Researcher: The target is the methylated-DNA-[protein]-cysteine S-methyltransferase DNA binding domain-containing protein from the Terrabacteria group.

Target sequence: MNGTFHSVYEIVARIPEGKVATYGQIAQMLGKPRGARLVGWAMRAAPEHLDLPCHRVINRLGEMAPDYVFGGAHIQRALLEGEGVTFDRHGRVNMERHRWIG

Starting nanobody, numbered sequentially: EVQLVESGGGLVQAGESLRLSCAASGSISDINLIGWYRQPPGKQREGVAAILRNGKTSYAESVKGRFAISKANAKNTVYLQMNSLRPEDTAVYYCKVFKGNRQYWGQGTQVTVSS

Co-folded model of the target and the binder:
């Protein structure tokens, strides 16, 4: 596993319950401000044994990952709702309230 | 730390019902989310239904109105009632729990729906 993916996982592991981070935010924390796609690839490759809170990573609009990533957008949303995350009427995370500041 | 054993799968005809059970090796009252997933032949595993600690439920659109998830905390068991089964519901069904940042899978139970 390359060191960049490992660095993504270290950041993701730190996202607190009830908070979310965007792919772009994680990329910026790595010093790779245009690396959101790379973060997405790292998330898809994440080993299950790391028990990462991948459900806490969302796009910049506050939308859930595509259905094929976490077993379904409804599962990701349910996990976030169980942590106290709120959503607007369009099904997007209330980012002002729940975005992790890092 | 949490072991999960699914049961209740089998062969049924379209339109019939099955009830799946997922027995946990420990208390489920503090588990963040318990879900049922399925893997159809030759396809990726997909989420089917979930129940939160507070009892709120969530379903995939393809099963809404036909499937119902529930839990019995005293029995450390989660159920999936599957009504009006269709051939496309054929899959291996898995129970999964999210406890803190930890995730645990069951071994799966086969459900086959014949036309």
């Amino acid at each position: 596993m390359n060191g960049t993916f490992h660095s993504v996982y270290e950041i993701v592991a730190r996202i607190p319950e009830g908070k979310v981070a965007t792919y772009g935010q994680i990329a910026q924390m790595l010093g790779k401000p245009r690396g959101a796609r790379l973060v997405g690839w790292a998330m898809r490759a994440a080993p299950e044994h790391l028990d990462l809170p991948c459900h806490r990573v969302i796009n910049r609009l506050g939308e859930m990952a595509p259905d094929y990533v976490f077993g379904g957008a409804h599962i990701q949303r349910a996990l976030l709702e169980g942590e106290g995350v709120t959503f607007d009427r369009h099904g997007r995370v209330n980012m002002e309230r729940h975005r992790w500041i890092g | 730390e949490v072991q999960l054993v699914e049961s209740g799968g089998g062969l049924v005809q379209a339109g019939e019902s099955l009830r799946l059970s997922c027995a946990a090796s420990g208390s489920i009252s503090d588990i963040n989310l318990i879900g049922w997933y399925r893997q159809p032949p030759g396809k990726q595993r997909e989420g089917v239904a979930a129940i939160l600690r507070n009892g709120k439920t969530s379903y995939a659109e393809s099963v809404k109105g036909r499937f119902a998830i529930s839990k019995a905390n005293a029995k450390n068991t989660v159920y999936l009632q599957m009504n009006s089964l269709r051939p496309e519901d054929t899959a291996v069904y898995y129970c999964k729990v999210f406890k803190g940042n930890r995730q645990y899978w069951g071994q799966g139970t086969q459900v086959t729906v014949s036309s």

Modeller: All structures and effects here are computed rather than measured, with each effect based on how a structure prediction model scores the interface.

Researcher: What does F98A in the nanobody's CDR3 do?

Modeller: It is predicted to weaken binding. F98 rests against target L79, while the alanine variant cannot be placed reliably. A methyl group is probably too short to keep that hydrophobic contact. The starting design remains our reference, the best so far.

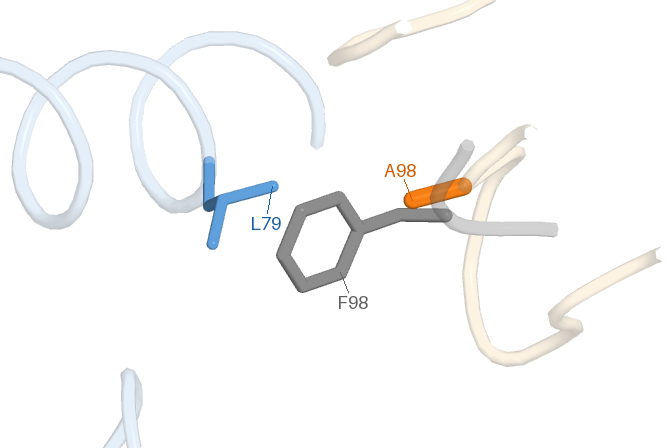
F98A near target L79, with the old side chain gray, the new one orange and target residues blue. Only one of the repeated predictions is pictured each time, with dashes for its possible hydrogen bonds; the description keeps to bonds found in a majority of the models.

Researcher: And L52F, in CDR2?

Modeller: Predicted binding is reduced, so leucine stays. It lies against A78, E81 and G82 on a target helix. With phenylalanine the binding position is uncertain; the rigid ring may be too bulky there.

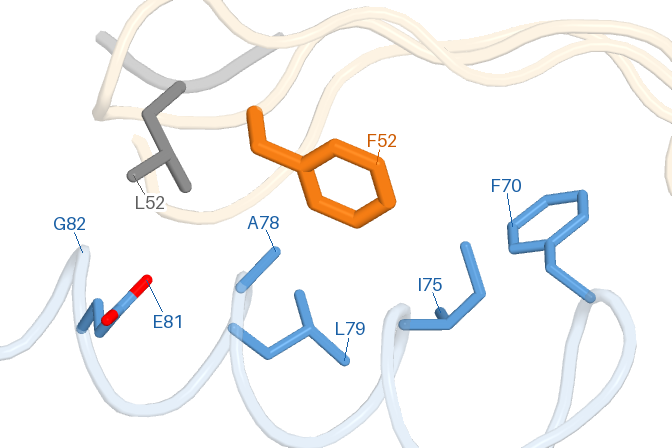
L52F with target F70, I75, A78, L79, E81 and G82.

Researcher: What about R53K, next door?

Modeller: It is superior by the score and becomes the reference. Neither positively charged side chain contacts the target consistently. Binder N101 gains a contact with target P53, but nothing at the mutated position explains the improvement.

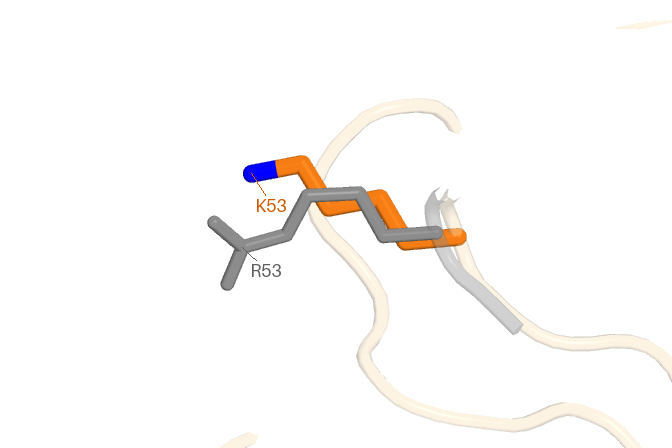
R53K, with no target residue close enough to draw.

Researcher: How does L33Y fare in CDR1?

Modeller: It is much less likely to bind, by the model, and is dropped. L33 sits against the nonpolar target residues A78 and L79. The tyrosine variant has no dependable placement, perhaps because its large ring and polar hydroxyl fit that patch poorly.

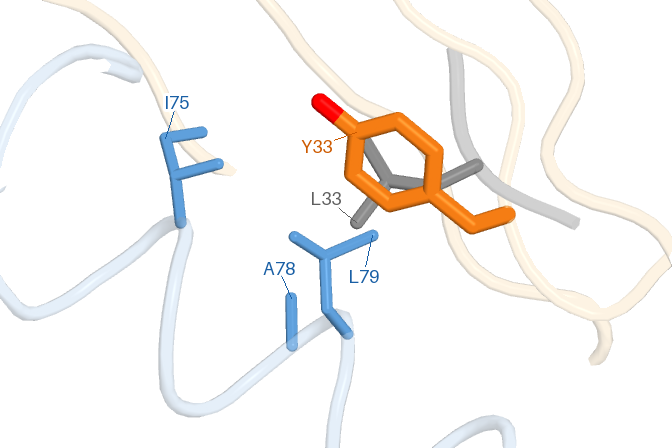
L33Y with target I75, A78 and L79.

Researcher: What happens with S58G in CDR2?

Modeller: That is predicted to weaken binding, so the reference stands. Serine only grazes target H74 and A78, yet without it the model is unsure where the nanobody sits. Glycine may remove a useful light contact or loosen the backbone.

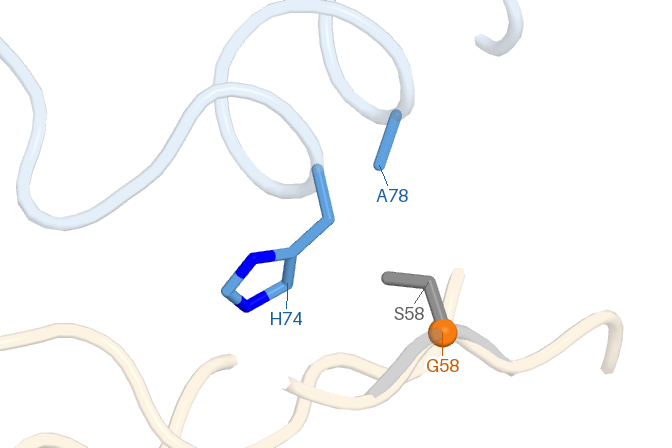
S58G, laid onto the earlier design's pose, with target H74 and A78.

Researcher: And S58T?

Modeller: Predicted binding is improved, and we keep it. Threonine brushes the same target residues, H74 and A78. In the binder's framework, G47 gains a backbone hydrogen bond to target H74, while Y37 loses contact with target I75. The added methyl may subtly shift how the nanobody sits.

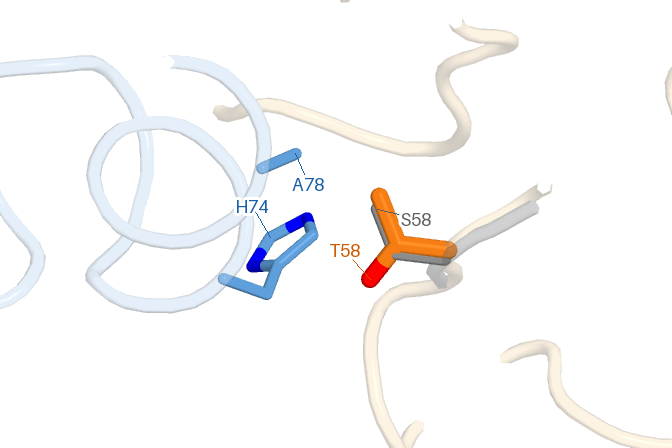
S58T with target H74 and A78.

Researcher: What does L52V do?

Modeller: It is predicted to strengthen binding and joins the reference. Leucine touches target A78 and G82, valine only A78, and binder L33 loses its own A78 contact. However, binder K53 gains a salt bridge to target E17 and a contact with G82, while binder N54 hydrogen-bonds to the backbone of target E81. The shorter side chain plausibly lets CDR2 settle closer.

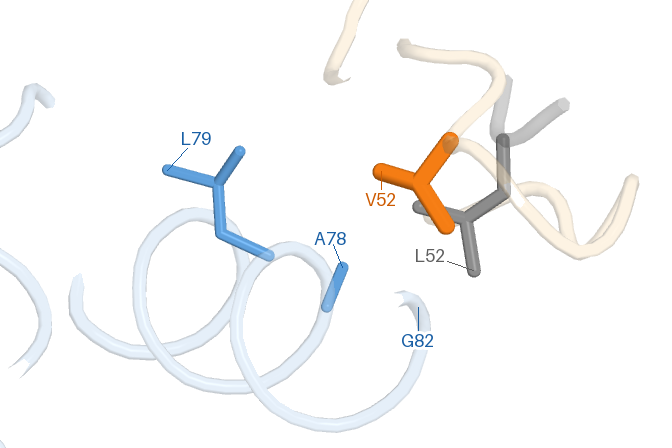
L52V with target A78, L79 and G82.

Researcher: How about Q103K in CDR3?

Modeller: Predicted binding is essentially unchanged, so glutamine stays. Both side chains lie against target E48. Lysine could pair with that carboxylate, but no salt bridge appears.

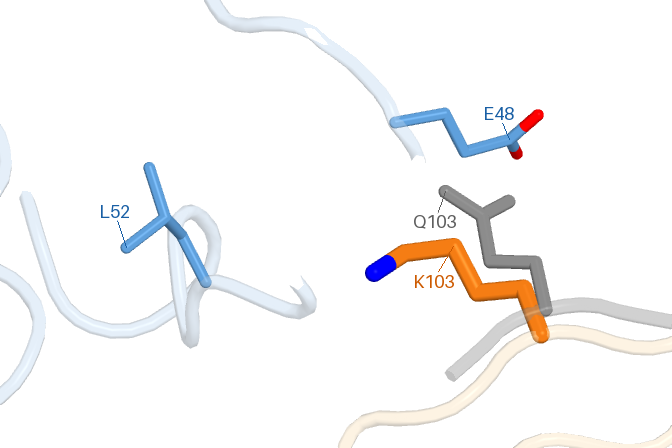
Q103K with target E48 and L52.

Researcher: And A50P in CDR2?

Modeller: It is far inferior by the score and is discarded. Proline turns alanine's glancing contact with target I75 into a fuller one. But binder Y37 loses a hydrogen bond to the backbone of target F70, and binder N54 and T58 come away from target G82 and A78, respectively. Proline's constrained backbone and missing amide hydrogen may distort the strand supporting CDR2.

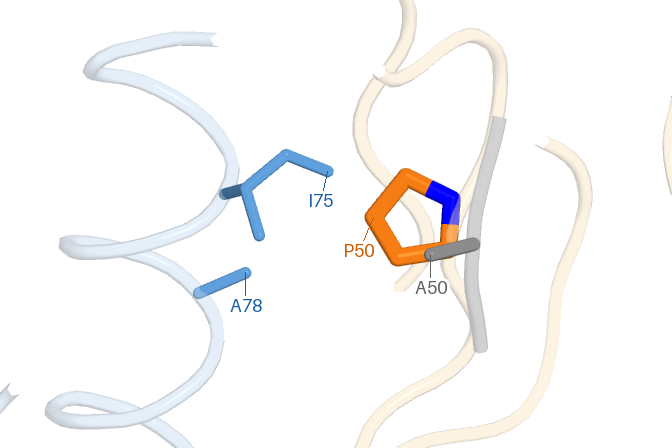
A50P with target I75 and A78.

Researcher: What comes of V52I?

Modeller: The two are about level by the score, and valine stays. Isoleucine extends the contact from target A78 to E81 and G82. Meanwhile, binder K53 and N54 both lose G82, and N54 loses its hydrogen bond to E81. The gains and losses seem to cancel.

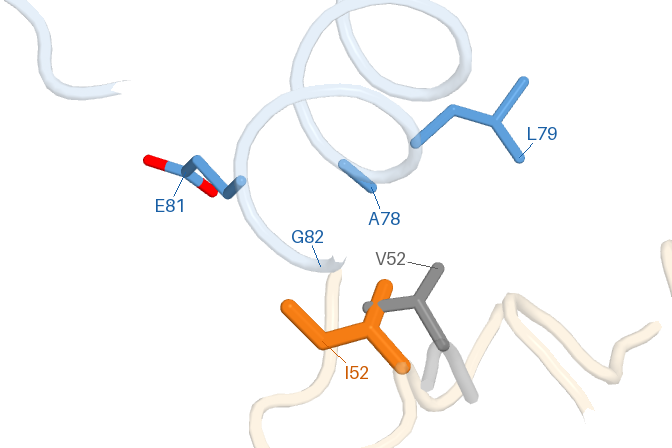
V52I with target A78, L79, E81 and G82.

Researcher: What about K53Y?

Modeller: Predicted binding is sharply reduced, so we keep lysine. It forms a salt bridge with target E17 and leans on G82, whereas the tyrosine variant yields no trustworthy arrangement. A neutral ring cannot replace that charge pair, which probably contributes.

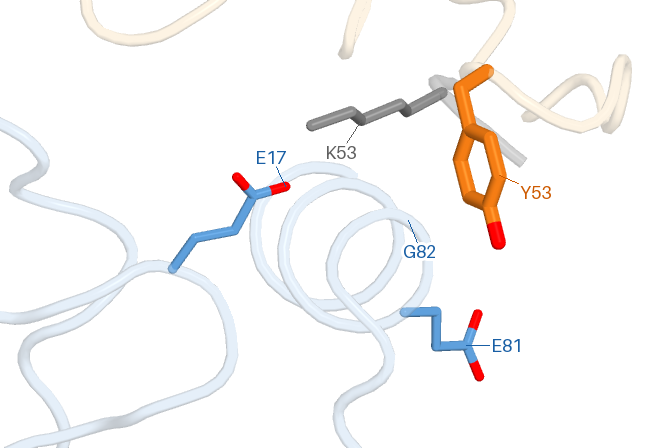
K53Y with target E17, E81 and G82.

Researcher: How does F98L compare?

Modeller: This variant is more likely to bind, by the model, and becomes the reference. Phenylalanine contacts target H55 and L79, while leucine keeps only L79. Together with the alanine result, this suggests the position needs enough hydrophobic bulk to reach L79, but no aromatic ring.

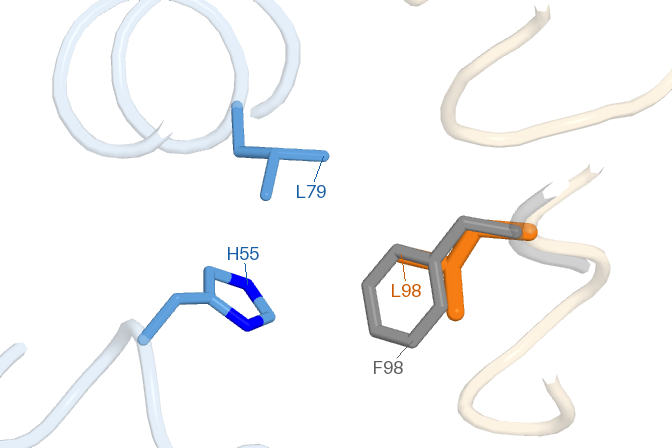
F98L with target H55 and L79.

Researcher: And T58L?

Modeller: It is predicted to weaken binding greatly, so threonine stays. Threonine now nestles against target H74 and A78. Leucine meets F70, I75 and A78 instead, and binder Y37 and A50 also pick up F70. However, binder G47 loses its backbone hydrogen bonds to target G71 and H74, and binder L98 leaves target L79. The larger side chain appears to shift the interface, at a cost the new hydrophobic contacts do not repay.

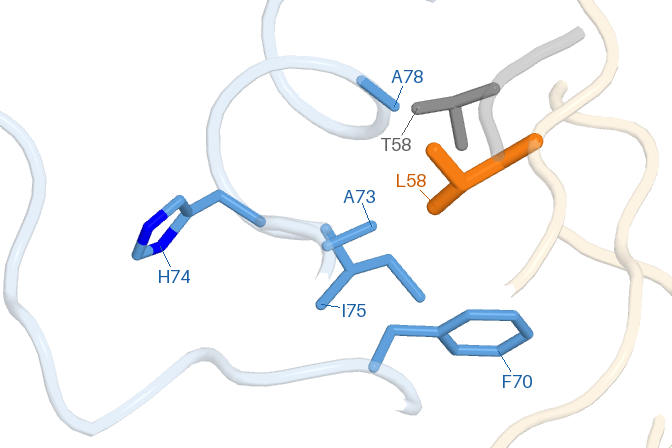
T58L with target F70, A73, H74, I75 and A78.

Researcher: What does G55D do in CDR2?

Modeller: It leaves predicted binding about the same and is not carried forward. Neither residue makes lasting contact with the target. Binder K56 loses its salt bridge to target E81, so that pair may be dispensable.

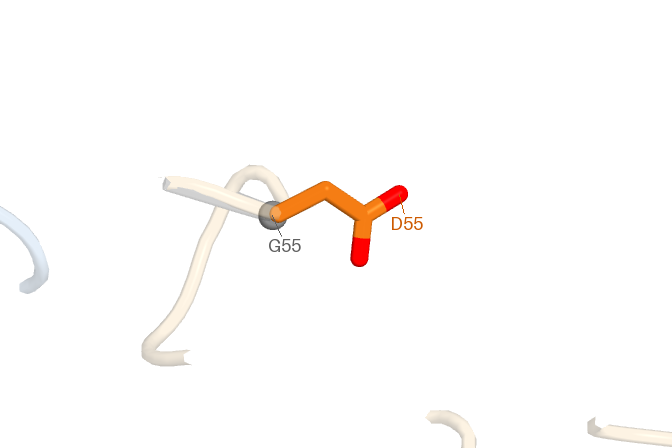
G55D, with no target residue close enough to draw.

Researcher: How about N101K in CDR3?

Modeller: It is inferior by the score, and the reference holds. Asparagine fits against the target loop at D51, L52 and P53. Lysine instead hydrogen-bonds to the backbone of target A13, and binder L98 loses target L79. Despite the acidic D51 nearby, a compact side chain seems to suit this spot better.

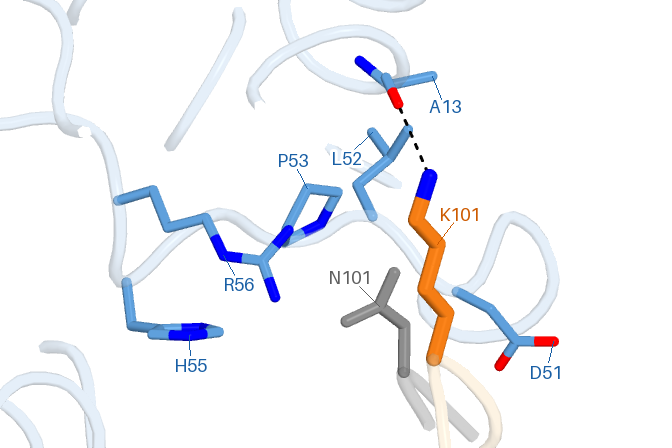
N101K with target A13, D51, L52, P53, H55 and R56.

Researcher: What about K53Y now that the reference carries F98L?

Modeller: Again it is far less likely to bind, by the model, and lysine stays. Tyrosine loses the salt bridge to target E17 and only skims G82, although binder Y37 gains a contact with target G71. The same result in two backgrounds supports a role for the positive charge.

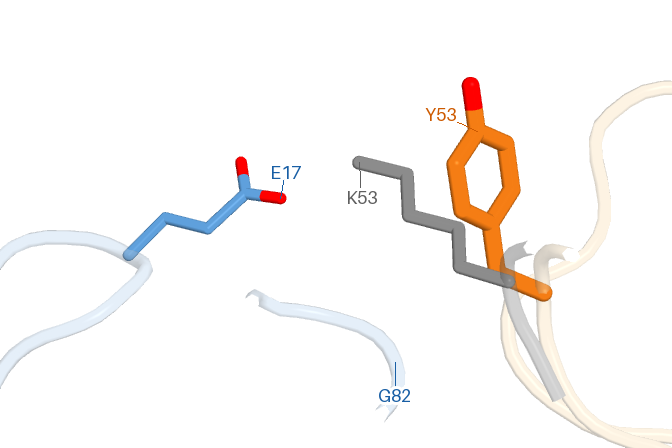
K53Y with target E17 and G82.

Researcher: And N54S in CDR2?

Modeller: Predicted binding is reduced, so asparagine stays. Both residues make only faint contact with target G82, but with serine, binder K53 loses its contact there. Asparagine may help shape the loop that positions the lysine.

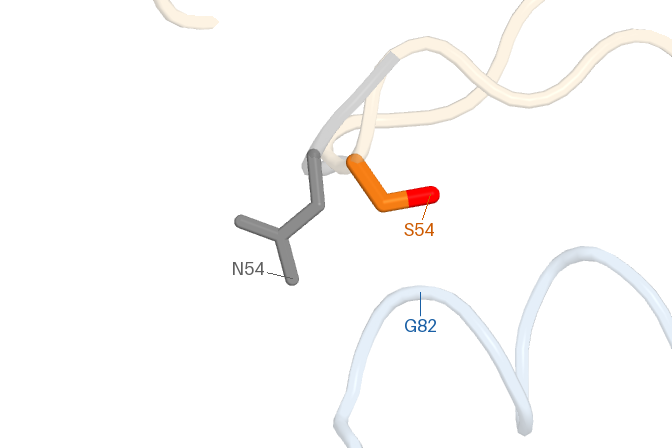
N54S with target G82.

Researcher: Which design is best overall?

Modeller: The one carrying L52V/R53K/S58T/F98L. It is far superior to the start by the score, and its interface is predicted with confidence.

Its sequence is: EVQLVESGGGLVQAGESLRLSCAASGSISDINLIGWYRQPPGKQREGVAAIVKNGKTTYAESVKGRFAISKANAKNTVYLQMNSLRPEDTAVYYCKVLKGNRQYWGQGTQVTVSS

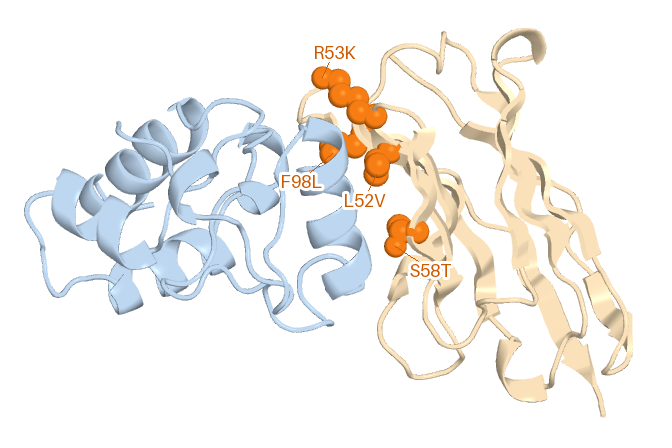
The final complex, with the target pale blue, the binder pale orange and side chains that differ from the start as orange spheres.

Researcher: What does this target want from a binder?

Modeller: The predictions favor medium-sized aliphatic side chains against the target helix around A78 and L79: leucine at binder positions 33 and 98, and valine or isoleucine at 52. At 58 they favor threonine, small enough to sit by target H74 and A78 while the backbone of binder G47 hydrogen-bonds to target G71 and H74.

Polar residues surround that patch. Lysine is preferred at binder 53, pairing with target E17, and asparagine at 54 and 101, the latter against the target's D51 to P53 loop. Binder R102 also forms a salt bridge with target D51, though no variant tests it. Position 103 tolerates lysine, and 55 tolerates aspartate even though binder K56 then loses its pairing with target E81.

The predictions argue against tyrosine at binder 33 or 53, phenylalanine at 52, proline at 50, glycine or leucine at 58, serine at 54, alanine at 98 and lysine at 101. They tend to favor side chains that preserve their neighbors' contacts over larger ones that add contacts of their own.